The target is a plasmid stabilization protein from Hyphomicrobiales.

Target sequence: MVHRIAFHARAEAEIDELYELLRDKAGPAIAGTYVGGIYDLIDGLRMFPERGSLRQGKVPDLRIIGYRRRVSIAFVVQKDVVHILGVFYGGRDAQSLLEDRV

Starting nanobody, numbered sequentially along its chain: EVQLVESGGGVVQPGRSLRLSCAASGFTISDSYMHWVRQAPGKGLEWIGNIKKSGFTRYNPSLKSLVTISRDDSTNTLYLQMNSLRAEDTAIYYCAKSDSSGFSDYFVEGLDYWGKGTLVTVSS

Predicted structure:
């Protein structure tokens, strides 16, 4: 029932880059709240891992869930682990980049 | 060259607070992911949380309301504040750093350097 969360290194780096961008534009309080919300959404996948939209493509069972209309979180569920494969700002489709992250 | 030395452990009564320190040398802690991990007697390693280069902190959800991680870049020191301590918080507490970008917050295998640990005993 409860899943574990595992971050691909590139997904973690993408969250770090987003925090830095938001901190530069809007200050650490706003950036912290925004990125904290991303982590809260991801933590919710521990109980409800089949959220988001299934996407067809070369990554089997890829799911995308959105955050505040600007961020897409890409993940797969394998056994009892939710693998966070990418965190993308600006609505990009990065499915080809995700193939080497599985 | 990299060294991590934890301190501040000891015997405390339930309900009390305790702040642990981790003195780092051989690197700048603000350039790394810094972590706290604990191991209760007879149990496996449990990741507590981390602080990223940016200063953003992340916690094990089961401990999130009980702990706070901070750092002082001028003294190159990592801190763990623990509140409302319970008997089940008795453990050896380790600080660790990760250089690699491929870690999981529930798997400690990606933590590259570890301190010796400091023992916290919560006992009436």
């Amino acid at each position: 029932m409860v899943h574990r969360i595992a971050f691909h290194a590139r997904a973690e780096a993408e969250i770090d880059e987003l925090y830095e961008l938001l901190r530069d534009k809007a200050g650490p309080a706003i950036a912290g709240t925004y990125v904290g919300g991303i982590y809260d959404l991801i933590d919710g996948l521990r109980m409800f891992p089949e959220r988001g939209s299934l996407r067809q493509g070369k990554v089997p069972d890829l799911r995308i869930i959105g955050y505040r209309r600007r961020v897409s979180i890409a993940f797969v569920v394998q056994k009892d682990v939710v693998h966070i494969l990418g965190v993308f700002y600006g609505g990009r489709d990065a499915q080809s980049l995700l193939e080497d992250r599985v | 060259e990299v060294q991590l030395v934890e301190s501040g452990g000891g015997v405390v009564q339930p309900g009390r607070s305790l702040r642990l320190s981790c003195a780092a040398s051989g690197f700048t802690i603000s350039d790394s992911y810094m972590h706290w991990v604990r191991q209760a007697p007879g149990k496996g390693l449990e990741w507590i949380g981390n602080i990223k280069k940016s200063g953003f902190t992340r916690y094990n959800p089961s401990l999130k309301s009980l702990v706070t991680i901070s750092r002082d870049d001028s003294t190159n020191t990592l801190y763990l504040q623990m509140n409302s301590l319970r008997a089940e918080d008795t453990a050896i507490y380790y600080c660790a750093k990760s250089d690699s970008s491929g870690f999981s917050d529930y798997f400690v295998e990606g933590l590259d350097y570890w301190g010796k640990g400091t023992l916290v005993t919560v006992s009436s």

All structures and binding effects described here are model predictions, not experimental findings.

Round 1. Does Arg58→Lys in the binder's CDR2 strengthen its hold on the target?

Result: No, predicted binding gets weaker. Neither version can be placed reliably on the target, so no contact explains the difference. The starting design remains the reference, the best design so far, on which each new replacement is made.

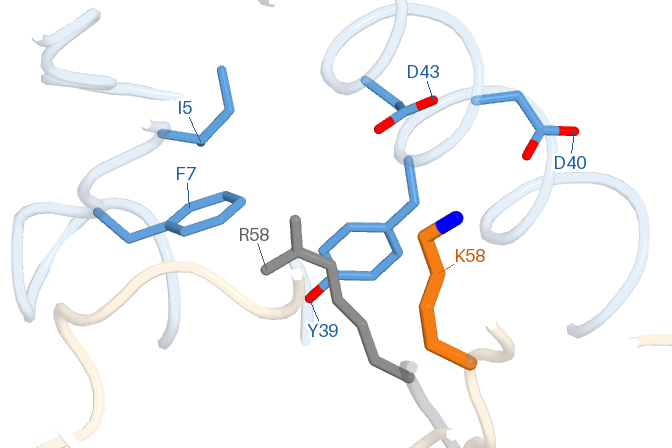
Arg58→Lys near target Phe7, Tyr39 and Asp43, with the old side chain gray, the new one orange and target residues blue. Throughout, dashed lines are the polar contacts of just the one model drawn; the text counts only contacts that most of the models share.

Round 2. Relative to the reference, would Phe56→Tyr in CDR2 be expected to raise or lower binding?

Result: Raise it, most likely. The binder now takes up a defined position, with Tyr56 lying against target Gly36, Tyr39 and Asp40 and hydrogen bonding to the side chain and backbone of Asp40. Tyrosine differs only by a hydroxyl, which probably anchors the ring on this helix. Tyr56 is carried forward.

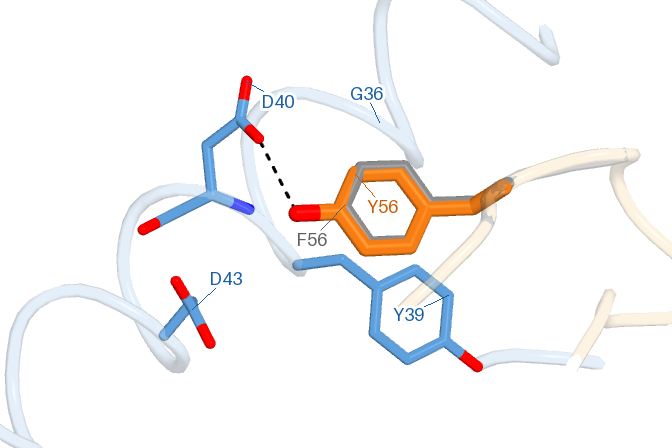
Phe56→Tyr beside target Gly36, Tyr39 and Asp40, with the old binder laid onto the new pose.

Round 3. What does Ser101→Ile in CDR3 do to affinity for the target?

Result: Reduces it, in the prediction. Ser101 rests against target Glu12, whereas the variant has no dependable placement. A bulkier, nonpolar side chain may sit poorly beside that carboxylate. The reference keeps Ser101.

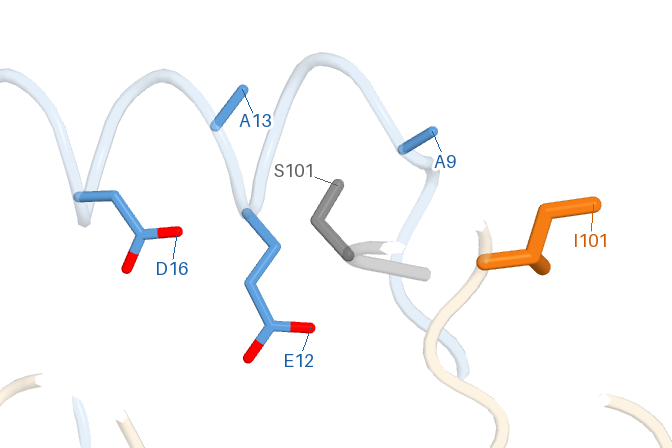
Ser101→Ile laid onto the earlier pose, near target Ala9, Glu12 and Ala13.

Round 4. Does Asp105→His in CDR3 favour binding or disfavour it?

Result: Disfavours it, as modelled. The backbone of Asp105 hydrogen bonds to that of target Ile5; with histidine, the binder's position becomes uncertain. Histidine could make the same backbone bond, so the cause may be its bulk or the loss of negative charge near target Arg4 and Arg46. Asp105 stays.

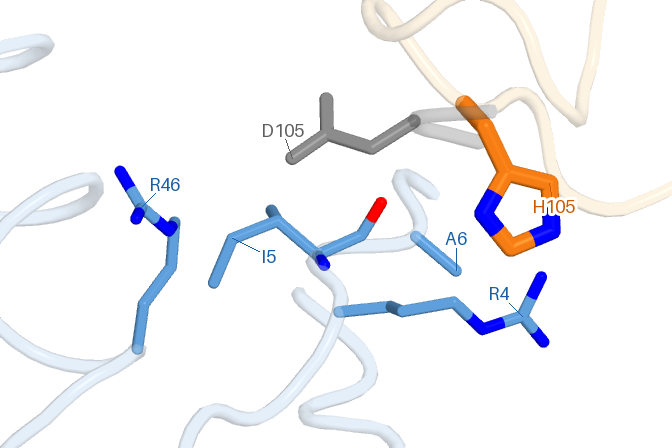
Asp105→His with target Arg4, Ile5 and Arg46.

Round 5. Do Ser100→Thr and Asp105→His, both in CDR3, make a better or a worse binder?

Result: A worse binder, by prediction. Ser100 has no lasting contact with the target, Asp105 bonds to the backbone of target Ile5, and the variant finds no clear position. Histidine alone is already unfavourable, and threonine evidently does not rescue it. Neither is kept.

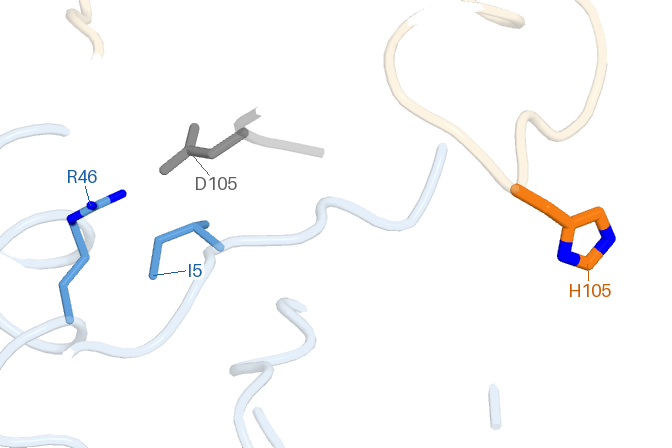
Asp105→His laid onto the earlier pose, near target Ile5 and Arg46.

Round 6. Do Tyr56→Leu in CDR2 and Asp105→Glu in CDR3 strengthen the binder's hold?

Result: No, computed binding gets weaker, and the variant cannot be placed with confidence. Leucine lacks the ring and hydroxyl that Tyr56 uses at target Asp40. Glutamate keeps the charge of Asp105 but moves it farther out. Either could be responsible, and both are dropped.

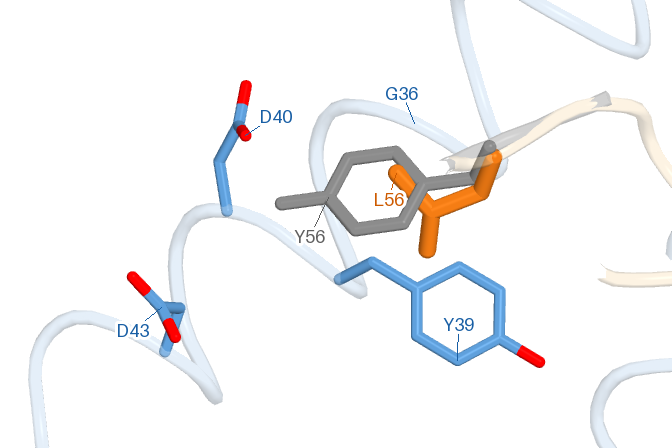
Tyr56→Leu laid onto the earlier pose, beside target Gly36, Tyr39 and Asp40.

Round 7. With Tyr56 now in the reference, would Arg58→Lys be expected to raise or lower binding?

Result: Neither; it would likely leave binding about the same. Lysine preserves the salt bridge to target Asp43 and stays near the like-charged Arg46, but gives up arginine's packing on Ile5. Elsewhere, binder Ser101 gains hydrogen bonds to target Glu12, while binder Lys52 loses its salt bridge there and Asp105 its backbone bond. These shifts may roughly cancel. Arg58 remains.

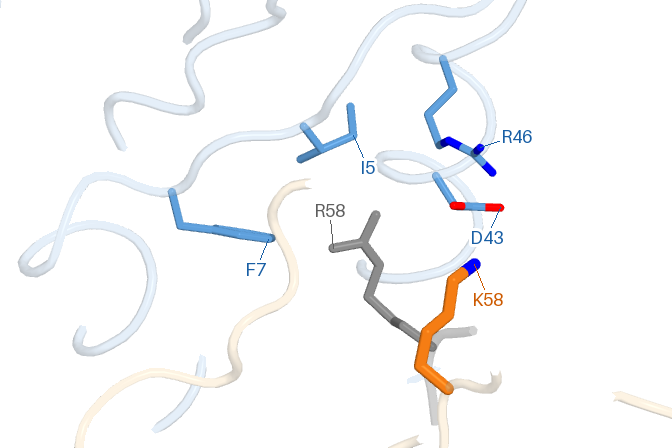
Arg58→Lys among target Ile5, Phe7, Asp43 and Arg46.

Round 8. What do Tyr106→Asp and Phe107→Asp in CDR3 do to affinity?

Result: They raise predicted affinity. Both rings lie against target Arg4, and Tyr106 hydrogen bonds to target Arg46, yet neither aspartate makes a steady contact. New packing appears elsewhere: binder Arg58, Ser101 and Asp105 meet target Phe7, Ala13 and Arg4, respectively. Negative charge near the target's arginines may help, or the loop may settle better without the rings. The two effects cannot be separated, and both replacements join the reference.

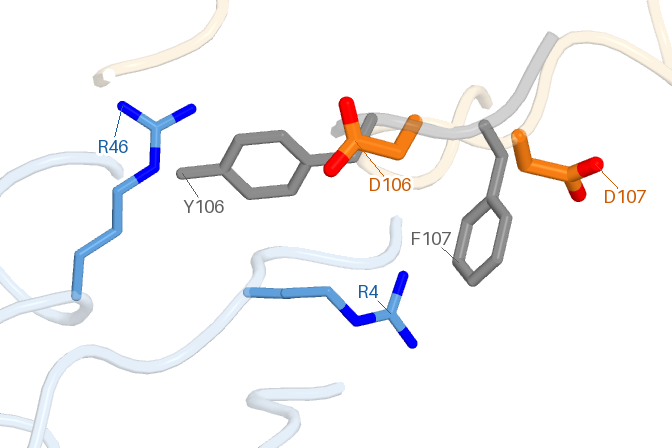
Tyr106→Asp and Phe107→Asp with target Arg4 and Arg46.

Round 9. Do Tyr56→Phe and Arg58→Gln in CDR2 favour binding or disfavour it?

Result: They strongly disfavour it in the model, and no reliable complex emerges. Phenylalanine removes the hydroxyl that now bonds to target Asp40 and Asp43, while neutral glutamine cannot form the salt bridge to Asp43. Both plausibly loosen the grip on this acidic stretch of helix, in unknown proportions. The reference stands.

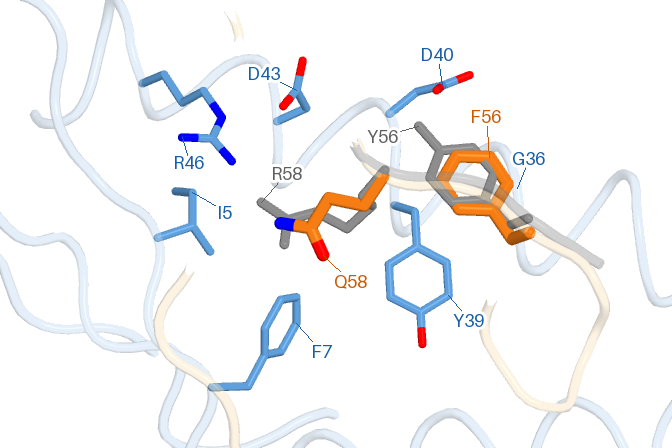
Tyr56→Phe and Arg58→Gln near target Phe7, Tyr39, Asp40 and Asp43.

Round 10. Does Ser104→Tyr in CDR3 make a better or a worse binder?

Result: Neither; predicted binding stays comparable. Serine touches target Ala6, while the larger tyrosine reaches Arg4 and Val81 instead. Binder Asp106 gains a salt bridge to target Arg4, but binder Lys52, Arg58 and Pro61 lose some packing. The ring seems to trade one set of contacts for another, and Ser104 is retained.

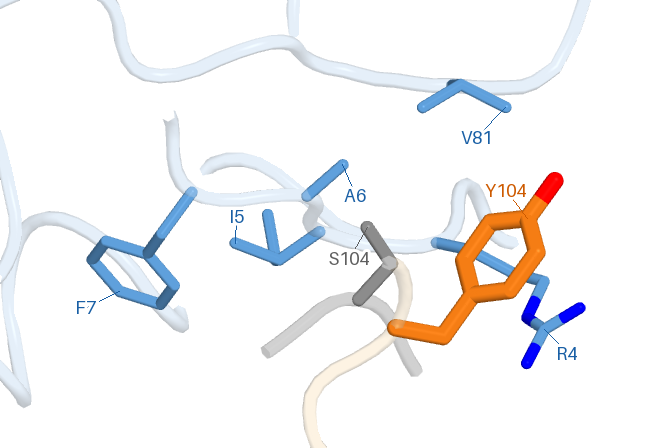
Ser104→Tyr with target Arg4, Ala6 and Val81.

Round 11. Do Lys52→His and Arg58→Gln in CDR2 strengthen the binder's hold?

Result: No, predicted binding gets much weaker. Lys52 lies against target Tyr39 and forms a salt bridge with Glu12, while binder Arg58 pairs with target Asp43. The variant has no settled position. Glutamine is neutral and histidine mostly so, which suggests that lost charge pairing is the cost, though neither replacement is isolated here. Both are discarded.

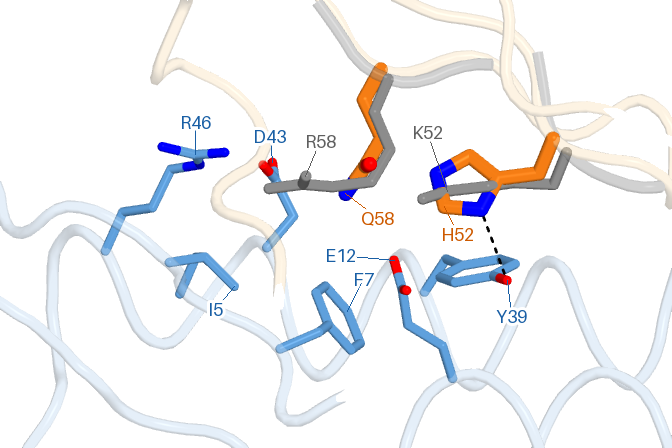
Lys52→His and Arg58→Gln near target Glu12, Tyr39 and Asp43.

Round 12. Would Ser54→Leu in CDR2 with Asp105→Trp in CDR3 be expected to raise or lower binding?

Result: Lower it sharply, most likely. Ser54 touches target Tyr19. Binder Asp105 now hydrogen bonds to target Arg4 and Ile5 and forms a salt bridge with Arg46. The variant's placement is unresolved. A large, uncharged indole probably disrupts that polar network, although leucine may also contribute. The reference is unchanged.

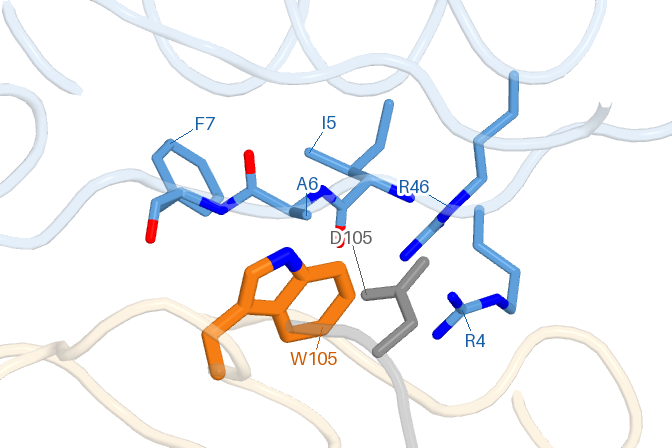
Asp105→Trp laid onto the earlier pose, near target Arg4, Ile5 and Arg46.

Round 13. What do Phe103→Thr and Asp105→Arg in CDR3 do to affinity?

Result: They greatly reduce computed affinity, leaving no trustworthy arrangement of the complex. In the reference, Phe103 bonds through its backbone to target Glu12, and binder Asp105 pairs with target Arg46. Arginine could turn that attraction into repulsion, but losing the phenyl ring may matter too. Neither replacement is kept.

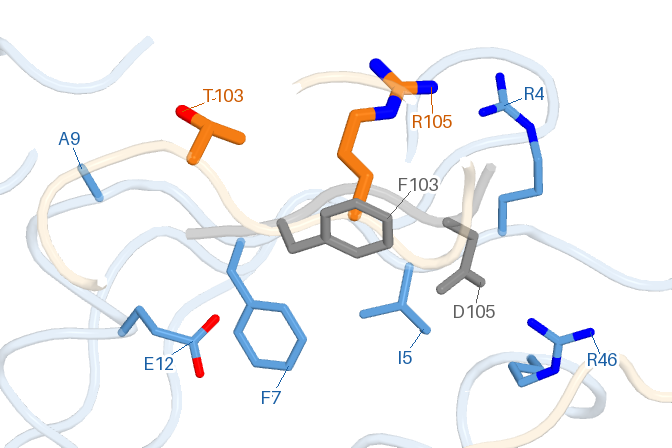
Phe103→Thr and Asp105→Arg with target Arg4, Ile5, Glu12 and Arg46.

Round 14. Does Tyr33→Ser in CDR1 favour binding or disfavour it?

Result: Favours it strongly, according to the prediction. Tyr33 leans on target Glu12 and hydrogen bonds to Asp16; serine instead hydrogen bonds to Glu12. Binder Lys53 gains packing on target Asp16 and Glu20 and a salt bridge with Glu20, while binder Lys52 and Ser101 give up some contacts. Removing the large ring may let the binder seat better along this acidic helix. Ser33 enters the reference.

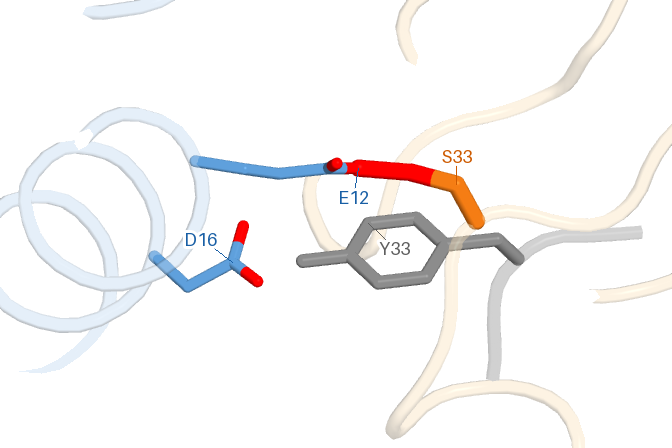
Tyr33→Ser beside target Glu12 and Asp16.

Round 15. Does Phe103→Gln in CDR3 make a better or a worse binder?

Result: A far worse binder, as modelled. In the current reference, Phe103 nestles among target Ala6, Phe7, His8, His83 and Leu85. Glutamine holds none of these contacts, and binder Ser33 also loses its bond to target Glu12. A flexible polar side chain seems a poor match for this patch of rings and nonpolar groups. Phe103 stays.

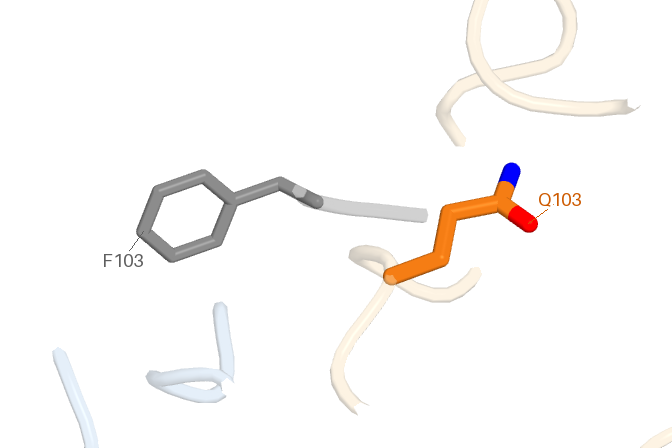
Phe103→Gln with the old binder laid onto the new pose and no target residue close enough to draw.

Round 16. Does Phe103→Tyr strengthen the binder's hold?

Result: No, predicted binding gets weaker. Tyrosine keeps most of the ring's packing and adds a hydrogen bond to the backbone of target Arg101, but loses contact with Leu85. Accommodating the hydroxyl may shift the ring at a cost that the new bond does not repay. The reference keeps phenylalanine.

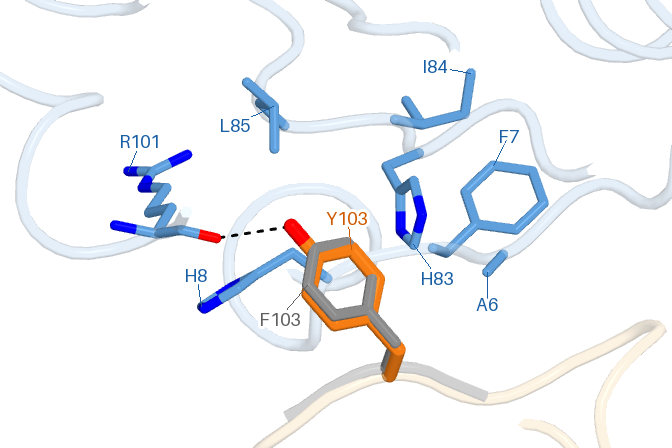
Phe103→Tyr among target His8, His83, Leu85 and Arg101.

Round 17. Relative to the reference, would Lys52→Ile in CDR2 be expected to raise or lower binding?

Result: Lower it greatly, most likely. Isoleucine still touches target Tyr39 but cannot form lysine's salt bridge with Glu12. The hydrogen bond from binder Ser33 to that glutamate also disappears, as does some packing by binder Lys53 and Tyr56. Nonpolar contact alone appears insufficient here, and Lys52 remains.

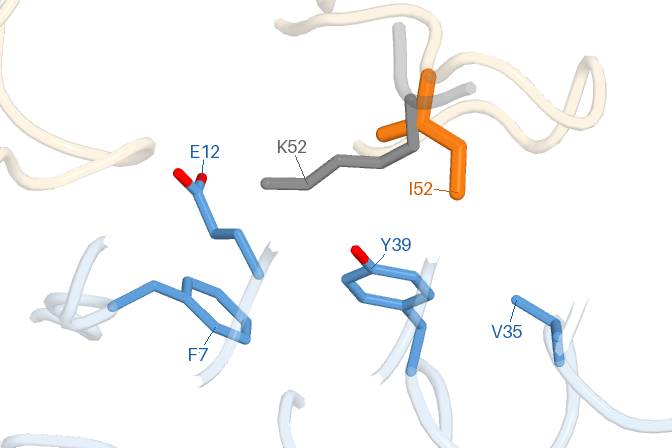
Lys52→Ile with target Phe7, Glu12 and Tyr39.

Round 18. What does Arg58→Ala in CDR2 do to affinity?

Result: Reduces it severely, in the model. Arginine lies against target Phe7 and pairs with Asp43, whereas alanine reaches neither. Binder Lys52 also loses its salt bridge to target Glu12. A long, positive side chain therefore seems worth any repulsion from nearby target Arg46. Arg58 is retained.

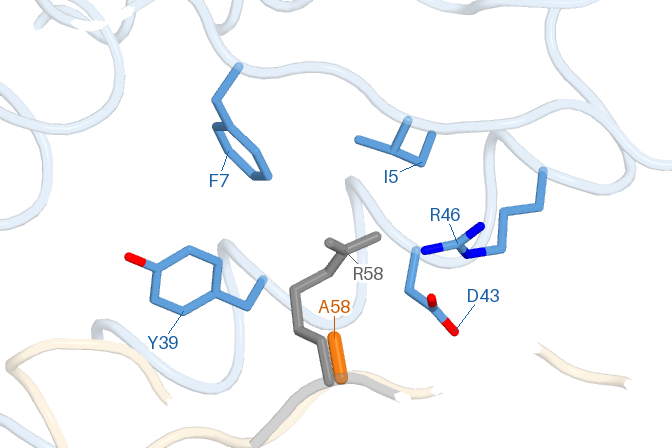
Arg58→Ala near target Phe7, Asp43 and Arg46.

Round 19. Does Lys52→Ser in CDR2 favour binding or disfavour it?

Result: Disfavours it heavily, by prediction. The binder adopts a different pose, in which serine touches target Gly36 and hydrogen bonds to Asp40, in place of lysine's contacts with Glu12 and Tyr39. Together with the isoleucine result, this suggests that lysine's charge and reach help position the binder. The replacement is not kept.

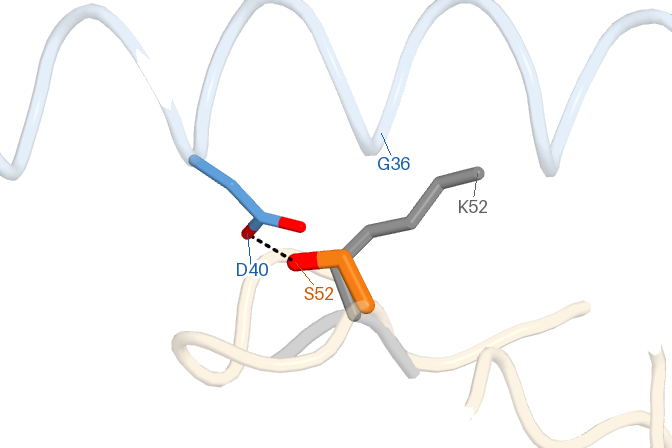
Lys52→Ser near target Gly36 and Asp40, with the old binder laid onto the new pose.

The best design overall is the reference from round 14, carrying Tyr33→Ser, Phe56→Tyr, Tyr106→Asp and Phe107→Asp. It is predicted to bind far better than the start, with a confidently modelled interface.

Final sequence: EVQLVESGGGVVQPGRSLRLSCAASGFTISDSSMHWVRQAPGKGLEWIGNIKKSGYTRYNPSLKSLVTISRDDSTNTLYLQMNSLRAEDTAIYYCAKSDSSGFSDDDVEGLDYWGKGTLVTVSS

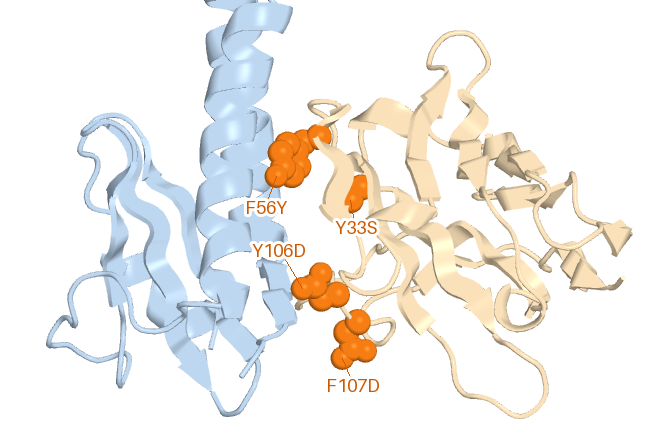
The final complex, with the target pale blue, the binder pale orange and side chains that differ from the start as orange spheres.

Against the target's acidic helices, the predictions favour positive charges and hydrogen bond donors. Binder Lys52, Lys53 and Arg58 pair with target Glu12, Glu20 and Asp43, respectively, although Lys53 is never varied. Binder position 56 favours tyrosine, with its ring against the helix and its hydroxyl at target Asp40. At position 33, a small serine does much better than tyrosine.

Along the target's strands, the predictions favour phenylalanine at binder position 103 for the patch around target His8, His83 and Leu85. Beside it, binder Gly102 and Ser104 make backbone hydrogen bonds with target Ala9 and Phe7. Aspartates suit positions 105 to 107: in the final model, Asp106 and Asp107, tested only as a pair, form salt bridges with target Arg46 and Arg4, respectively.

The predictions argue against removing the positive charge at binder position 52 or 58, dropping the hydroxyl at 56, putting isoleucine at 101, adding polarity at 103, or exchanging Asp105 for histidine. Other larger residues at 105 also fare poorly, though each is tested only alongside another replacement.